One asparagine stands out among the aspartates on the surface of this bacterial acyl carrier protein, a neutral side chain able to both donate and accept hydrogen bonds. The starting binder, an antibody Fv, gathers its loops around it.

Target sequence: MTHDELFSKVKEILVKDFEIDEADVVPEAHLVNDLDLDSIDFIDLVVKTKEFIPGRIDPEIFKSVRTVEDAVTTLLPYTEQ

Starting design: VH: QVQLQQSGPELVRPGASVKMSCKASGYTSKSISIHWVKQRPGQALEWIGMIFLKRGTTTLNQKFRGKATLNVDKSSNTAYMQLSSLTSEDSAVYYCARQKYGTLYWGQGTTLTVSS VL: DIQMTQSPASLSASVGETVTITCRASENINSFLTWYQQKQGKSPQLLVYNANKLAEGVPSRFSGSGSGTQFSLKINSLQPEDFGGYFCQHDYDNPYTFGGGTKLEVK

That residue is Asn33. Antibody residues are always marked heavy or light here, and all others belong to the target, with numbering sequential along each chain. Structures and binding effects alike are computed, not measured, and may be mistaken.

What happens with lysine in place of heavy Phe52, which rests against Asn33, Asp34 and Asp36, and methionine in place of heavy Tyr101, which covers Val26, Glu28 and Ala29? The modelled interface deteriorates sharply. No reliable pose emerges, suggesting that at least one of these rings helps seat the antibody.

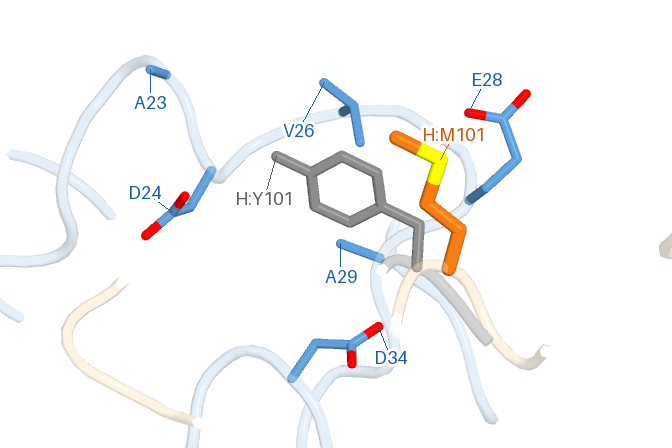
Methionine in place of heavy Tyr101 near Val26, Glu28 and Ala29, with the old side chain gray, the new one orange and target residues blue. Each close-up shows one of several predicted models, with close polar atoms joined by dashes; the text follows the consensus of the predictions, so the two can differ.

How about leucine in place of heavy Thr57, which hydrogen bonds to Asp36, and arginine in place of light Asp93, which pairs with Arg66? The predicted effect is strongly negative. The antibody's position becomes uncertain, plausibly because leucine cannot make that bond and arginine brings like charges together.

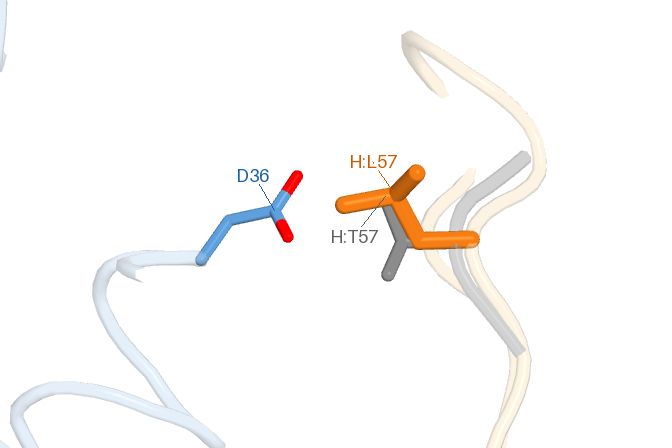
Leucine in place of heavy Thr57 near Asp36, overlaid on the earlier pose.

What of isoleucine in place of heavy Lys30, which grazes Asp21 and Asp24, and glycine in place of heavy Phe52, the ring against Asn33, Asp34 and Asp36? This round's predicted effect is heavily negative. There is no dependable pose, perhaps because glycine leaves a gap where the ring sits.

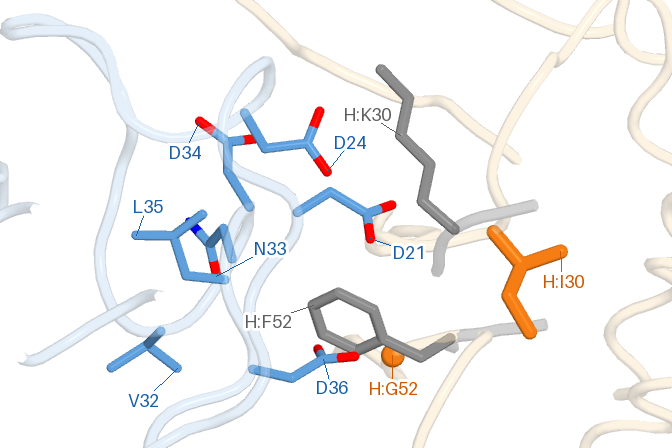
Glycine in place of heavy Phe52 and isoleucine in place of heavy Lys30, with Asp21, Asp24, Asn33 and Asp36.

What follows from threonine in place of heavy Lys30, beside Asp21 and Asp24, and leucine in place of light Tyr96, which hydrogen bonds to Asn33? The modelled interface improves, and both replacements are kept. The new side chains only brush those same neighbours, while heavy Gln99 moves its hydrogen bond from Asp34 to Asn33. These contacts do not readily explain the gain.

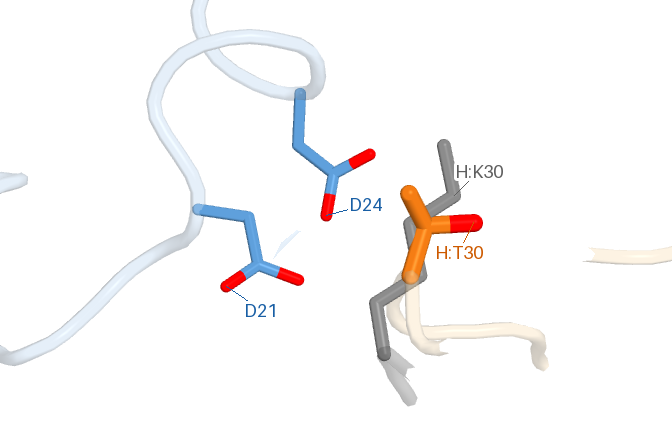
Threonine in place of heavy Lys30 beside Asp21 and Asp24.

How does the design respond to arginine in place of light Asn30 and tyrosine in place of light Asp91, now in faint contact with Ser64 and His30 respectively? The predicted effect is strongly positive, making this the best design so far. Light Arg30 bonds to the Ser64 backbone and forms a salt bridge with Asp70, while light Tyr91 only skims His30. Arginine's reach and charge are a likely reason, though the pair is not tested separately.

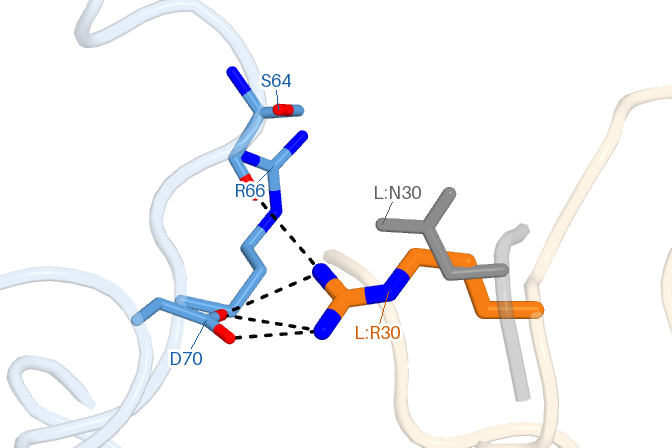
Arginine in place of light Asn30, with Ser64, Arg66 and Asp70.

What about tryptophan in place of heavy Ser31, which bonds with Asp24 and the Asp34 backbone, and tyrosine in place of light Asp93, the partner of Arg66? The modelled interface deteriorates. Tryptophan spreads over Ile20, Leu35 and nearby aspartates, but that packing may not repay the lost hydrogen bonds and salt bridge.

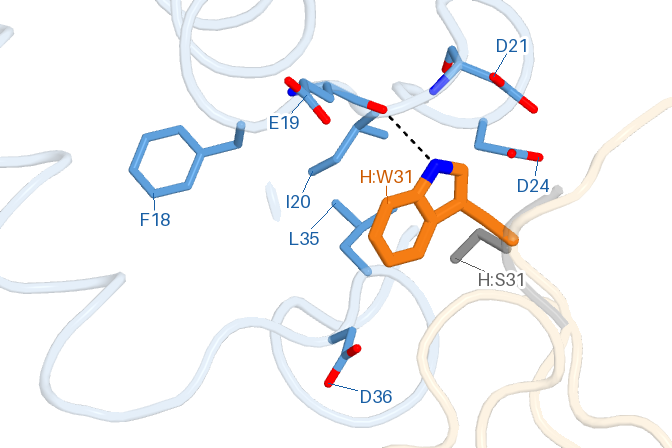
Tryptophan in place of heavy Ser31, with Ile20, Asp24 and Leu35.

What comes of arginine in place of heavy His35, which just reaches Asn33, and histidine in place of heavy Lys54, which bonds to the Glu19 backbone? The predicted effect is positive, and both carry forward. In a shifted pose, heavy Arg35 bonds to the backbone and side chain of Asn33, heavy His54 to Asp41, and heavy Ser33 to Asp36. This network probably outweighs the bonds given up, including those to Asp24.

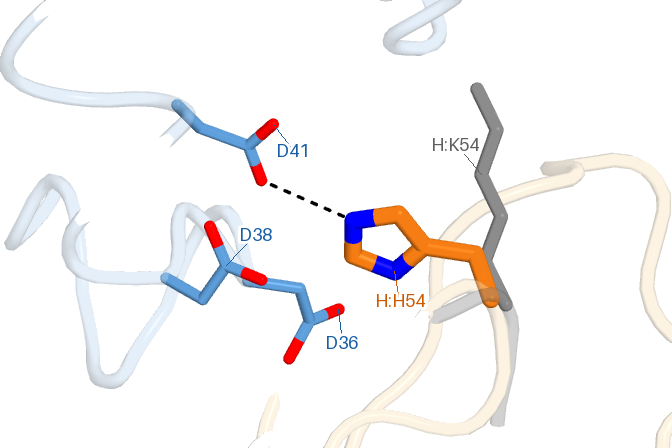
Histidine in place of heavy Lys54 near Asp38 and Asp41, with the old binder overlaid on the new pose.

And asparagine in place of heavy Thr30, now bonded to Glu19, with serine in place of heavy Met50, at the edge of Asn33? The modelled interface deteriorates badly. Heavy Asn30 meets Asp21, the serine makes no lasting contact, and the pose slides. Losing the bonds from heavy Ser33 to Asp36 may be part of the cost.

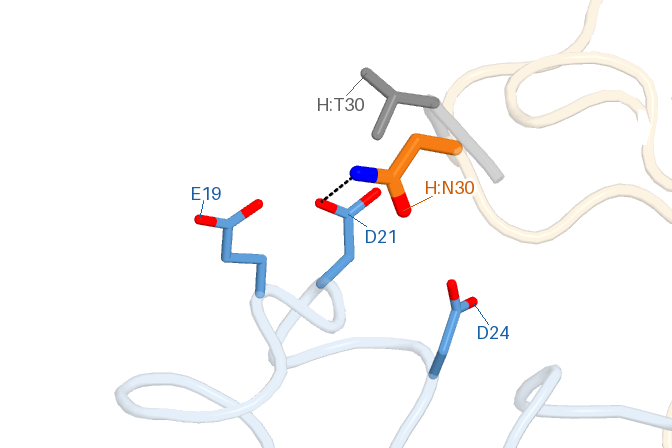
Asparagine in place of heavy Thr30 near Glu19 and Asp21, with the old binder overlaid on the new pose.

What happens with arginine in place of heavy Tyr101, which lies over Val26, Glu28, Ala29 and Asp34, and serine in place of light Asn94, which brushes Asn33? A large negative effect is predicted. The antibody cannot be placed reliably. Despite the nearby acids, this partly nonpolar patch may suit a ring better than a charge.

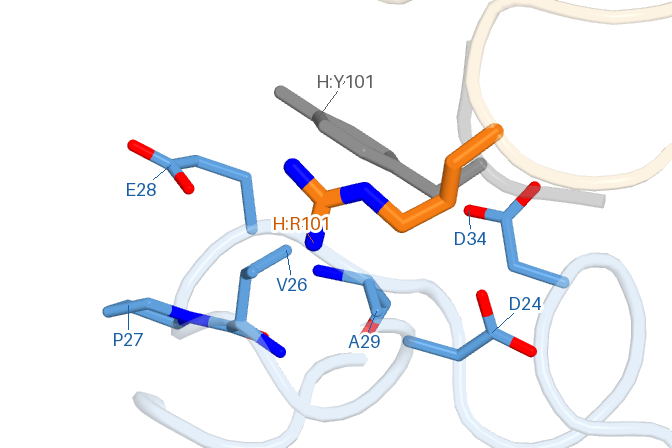
Arginine in place of heavy Tyr101 near Val26, Glu28 and Ala29, overlaid on the earlier pose.

How about glutamine in place of light Arg30, paired with Asp70, and leucine in place of light Tyr91, now nestled against His30 and Asn33? The modelled interface deteriorates severely. The antibody docks differently, with light Gln30 near Ser8 and Glu12 and light Leu91 at Lys11 and Glu22. The lost charge, ring or both presumably help hold the earlier orientation.

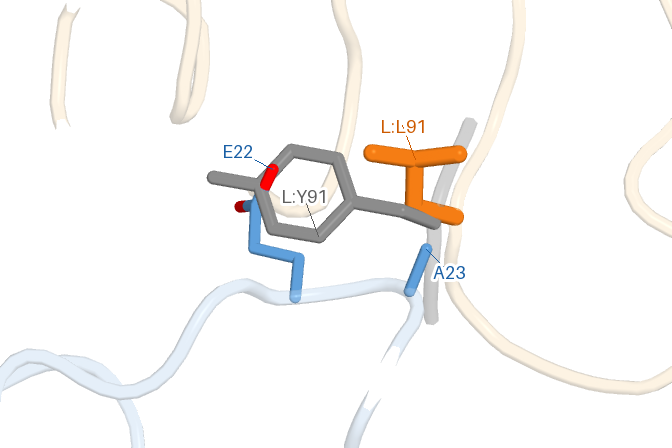
Leucine in place of light Tyr91 near Glu22 and Ala23, with the old binder overlaid on the new pose.

What of glutamate in place of heavy Gln99, which now bonds to Asp34, and leucine in place of heavy Tyr101 on the Val26 patch? Here the predicted effect is negative. Leucine still covers much of the patch, but glutamate loses the bond, and heavy Arg35 releases the Asn33 side chain. Repulsion between glutamate and Asp34 likely contributes.

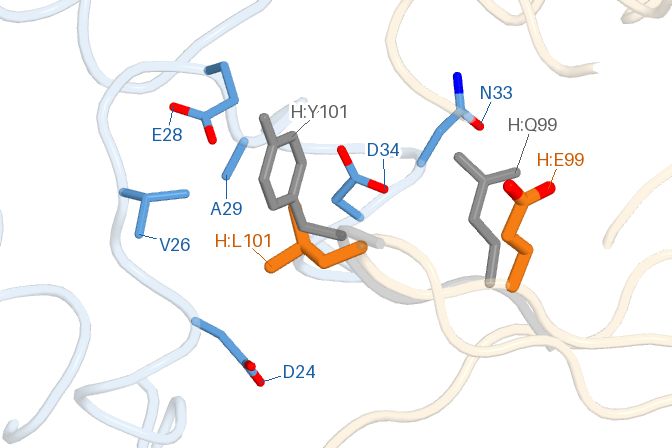
Leucine in place of heavy Tyr101 and glutamate in place of heavy Gln99, with Val26, Asn33 and Asp34.

What if leucine in place of heavy Tyr101, on that patch, comes with tryptophan in place of heavy Gln99, the partner of Asp34? Against the best design so far, the modelled interface deteriorates greatly. Tryptophan bonds to Asp34 and presses on Asn33, but the pose shifts, parting heavy Ser33 from Asp36 and heavy Arg35 from the Asn33 backbone. Its bulk may be hard to accommodate.

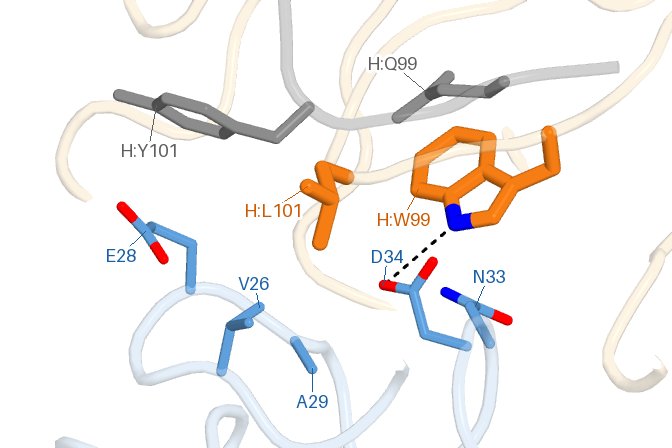
Leucine in place of heavy Tyr101 and tryptophan in place of heavy Gln99 near Val26 and Asp34, with the old binder overlaid on the new pose.

What follows from glycine in place of heavy Tyr101, over Val26 and Ala29, and histidine in place of light Arg30, opposite Asp70? The predicted effect is sharply negative. No trustworthy pose remains, perhaps because glycine offers no side chain for packing and histidine is shorter than arginine and mostly neutral.

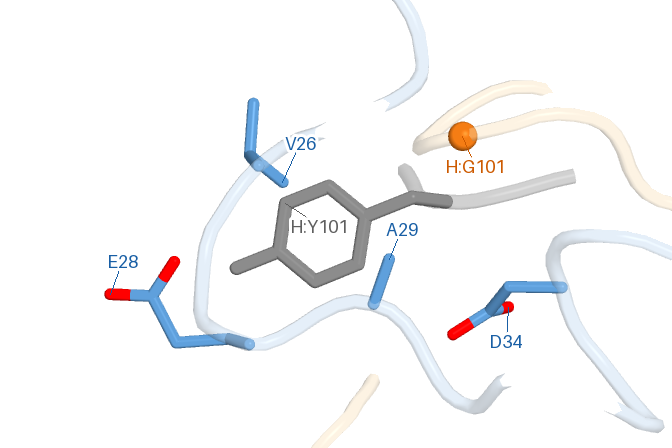
Glycine in place of heavy Tyr101 near Val26 and Ala29, overlaid on the earlier pose.

How does the design fare with asparagine in place of heavy Ser31, bonded to the Asp36 backbone, and arginine in place of heavy Gln99, bonded to Asp34? The predicted effect is roughly neutral, and neither is kept. Heavy Asn31 bonds to the Phe18 backbone and heavy Arg99 forms a salt bridge with Asp34. Bonds lost at heavy Ser33 and heavy Arg35 may offset the gains.

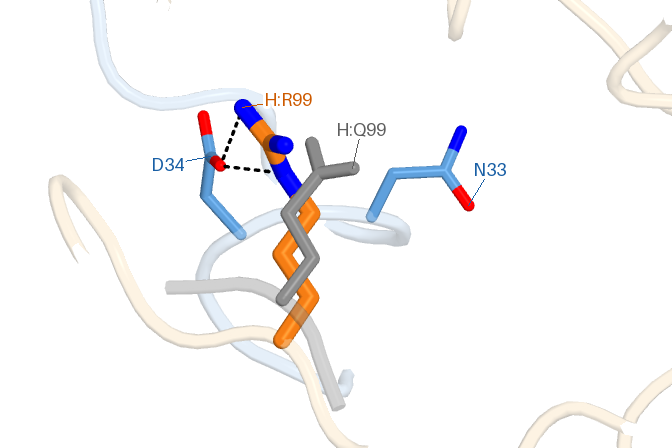
Arginine in place of heavy Gln99 beside Asn33 and Asp34.

What about aspartate in place of heavy Arg98, which pairs with Asp36, and alanine in place of light Leu96, now resting on Asn33? The modelled interface deteriorates steeply. Neither newcomer holds a contact, and the pose moves. The likely trouble is an acid facing an acidic surface, along with an alanine too short to reach Asn33.

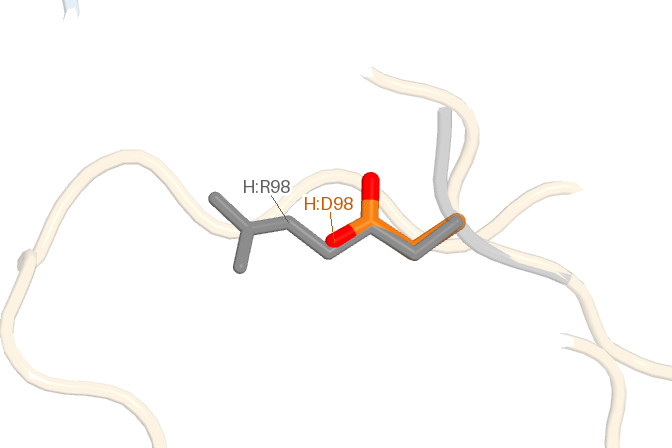
Aspartate in place of heavy Arg98, with the old binder overlaid on the new pose.

And histidine in place of heavy Ser31, at the Asp36 backbone, with lysine in place of light Arg30, paired with Asp70? The predicted effect of this round is negative. Lysine keeps the salt bridge, and histidine bonds to Asp41 and the Phe18 backbone, so the contacts leave the decline unexplained.

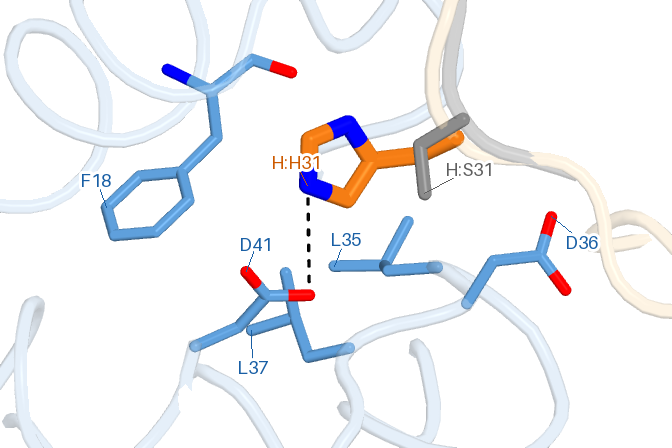
Histidine in place of heavy Ser31, with Phe18, Asp36 and Asp41.

What comes of asparagine in place of heavy Gln99, which bonds to Asp34, and aspartate in place of heavy Leu104, which has no stable target contact? The modelled interface deteriorates. Asparagine only grazes Asn33, aspartate stays out of contact, and heavy Arg35 loses the Asn33 backbone. The shorter amide probably cannot reach Asp34, and the added negative charge may also hurt.

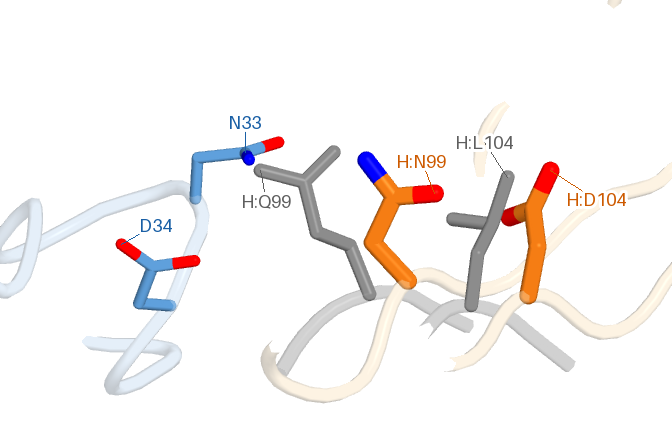
Asparagine in place of heavy Gln99 and aspartate in place of heavy Leu104, with Asn33 and Asp34.

The best design overall comes from the seventh round and carries heavy Thr30, heavy Arg35, heavy His54, light Arg30, light Tyr91 and light Leu96. Its interface is confidently modelled and is predicted to improve greatly on the start.

Final design: VH: QVQLQQSGPELVRPGASVKMSCKASGYTSTSISIRWVKQRPGQALEWIGMIFLHRGTTTLNQKFRGKATLNVDKSSNTAYMQLSSLTSEDSAVYYCARQKYGTLYWGQGTTLTVSS VL: DIQMTQSPASLSASVGETVTITCRASENIRSFLTWYQQKQGKSPQLLVYNANKLAEGVPSRFSGSGSGTQFSLKINSLQPEDFGGYFCQHYYDNPLTFGGGTKLEVK

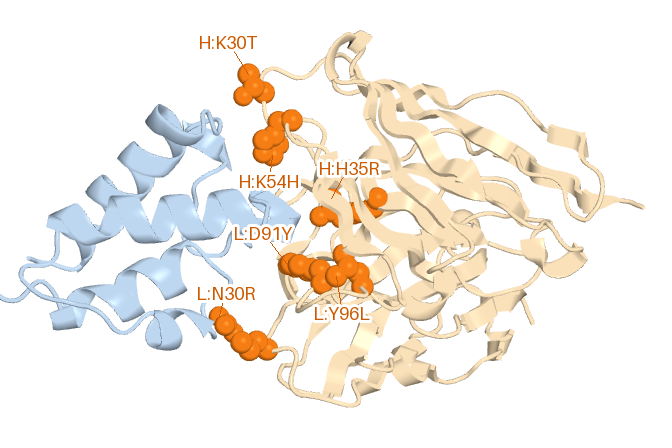
The whole final complex, with the target pale blue, the binder pale orange and side chains that differ from the start as orange spheres.

So what does this target want? The predictions favor hydrogen bonds and snug packing around Asn33 and Asp34, supplied by heavy Arg35, heavy Gln99, light Tyr91 and light Leu96. Around that centre they favor well-placed charges: light Arg30 at Asp70, heavy Arg98 at Asp36, heavy Arg55 at Asp38 and Asp41, heavy Lys100 at Asp21 and Asp24, and light Asp93 at Arg66. Aromatic rings suit heavy position 52, against Leu37, and heavy position 101, over Val26 and Ala29. Polar heavy Thr30, heavy Ser31, heavy Ser33 and heavy His54 complete the network at Glu19, Asp36 and Asp41.

Since every replacement comes in a pair, these individual preferences remain inferences. The predictions lean against removing those rings, reversing the charge in a salt bridge, adding acids to the third heavy loop, or putting bulky side chains at heavy positions 31 and 99. They favor pairing a suitable side chain with a particular target residue over simply adding positive charge or contact area.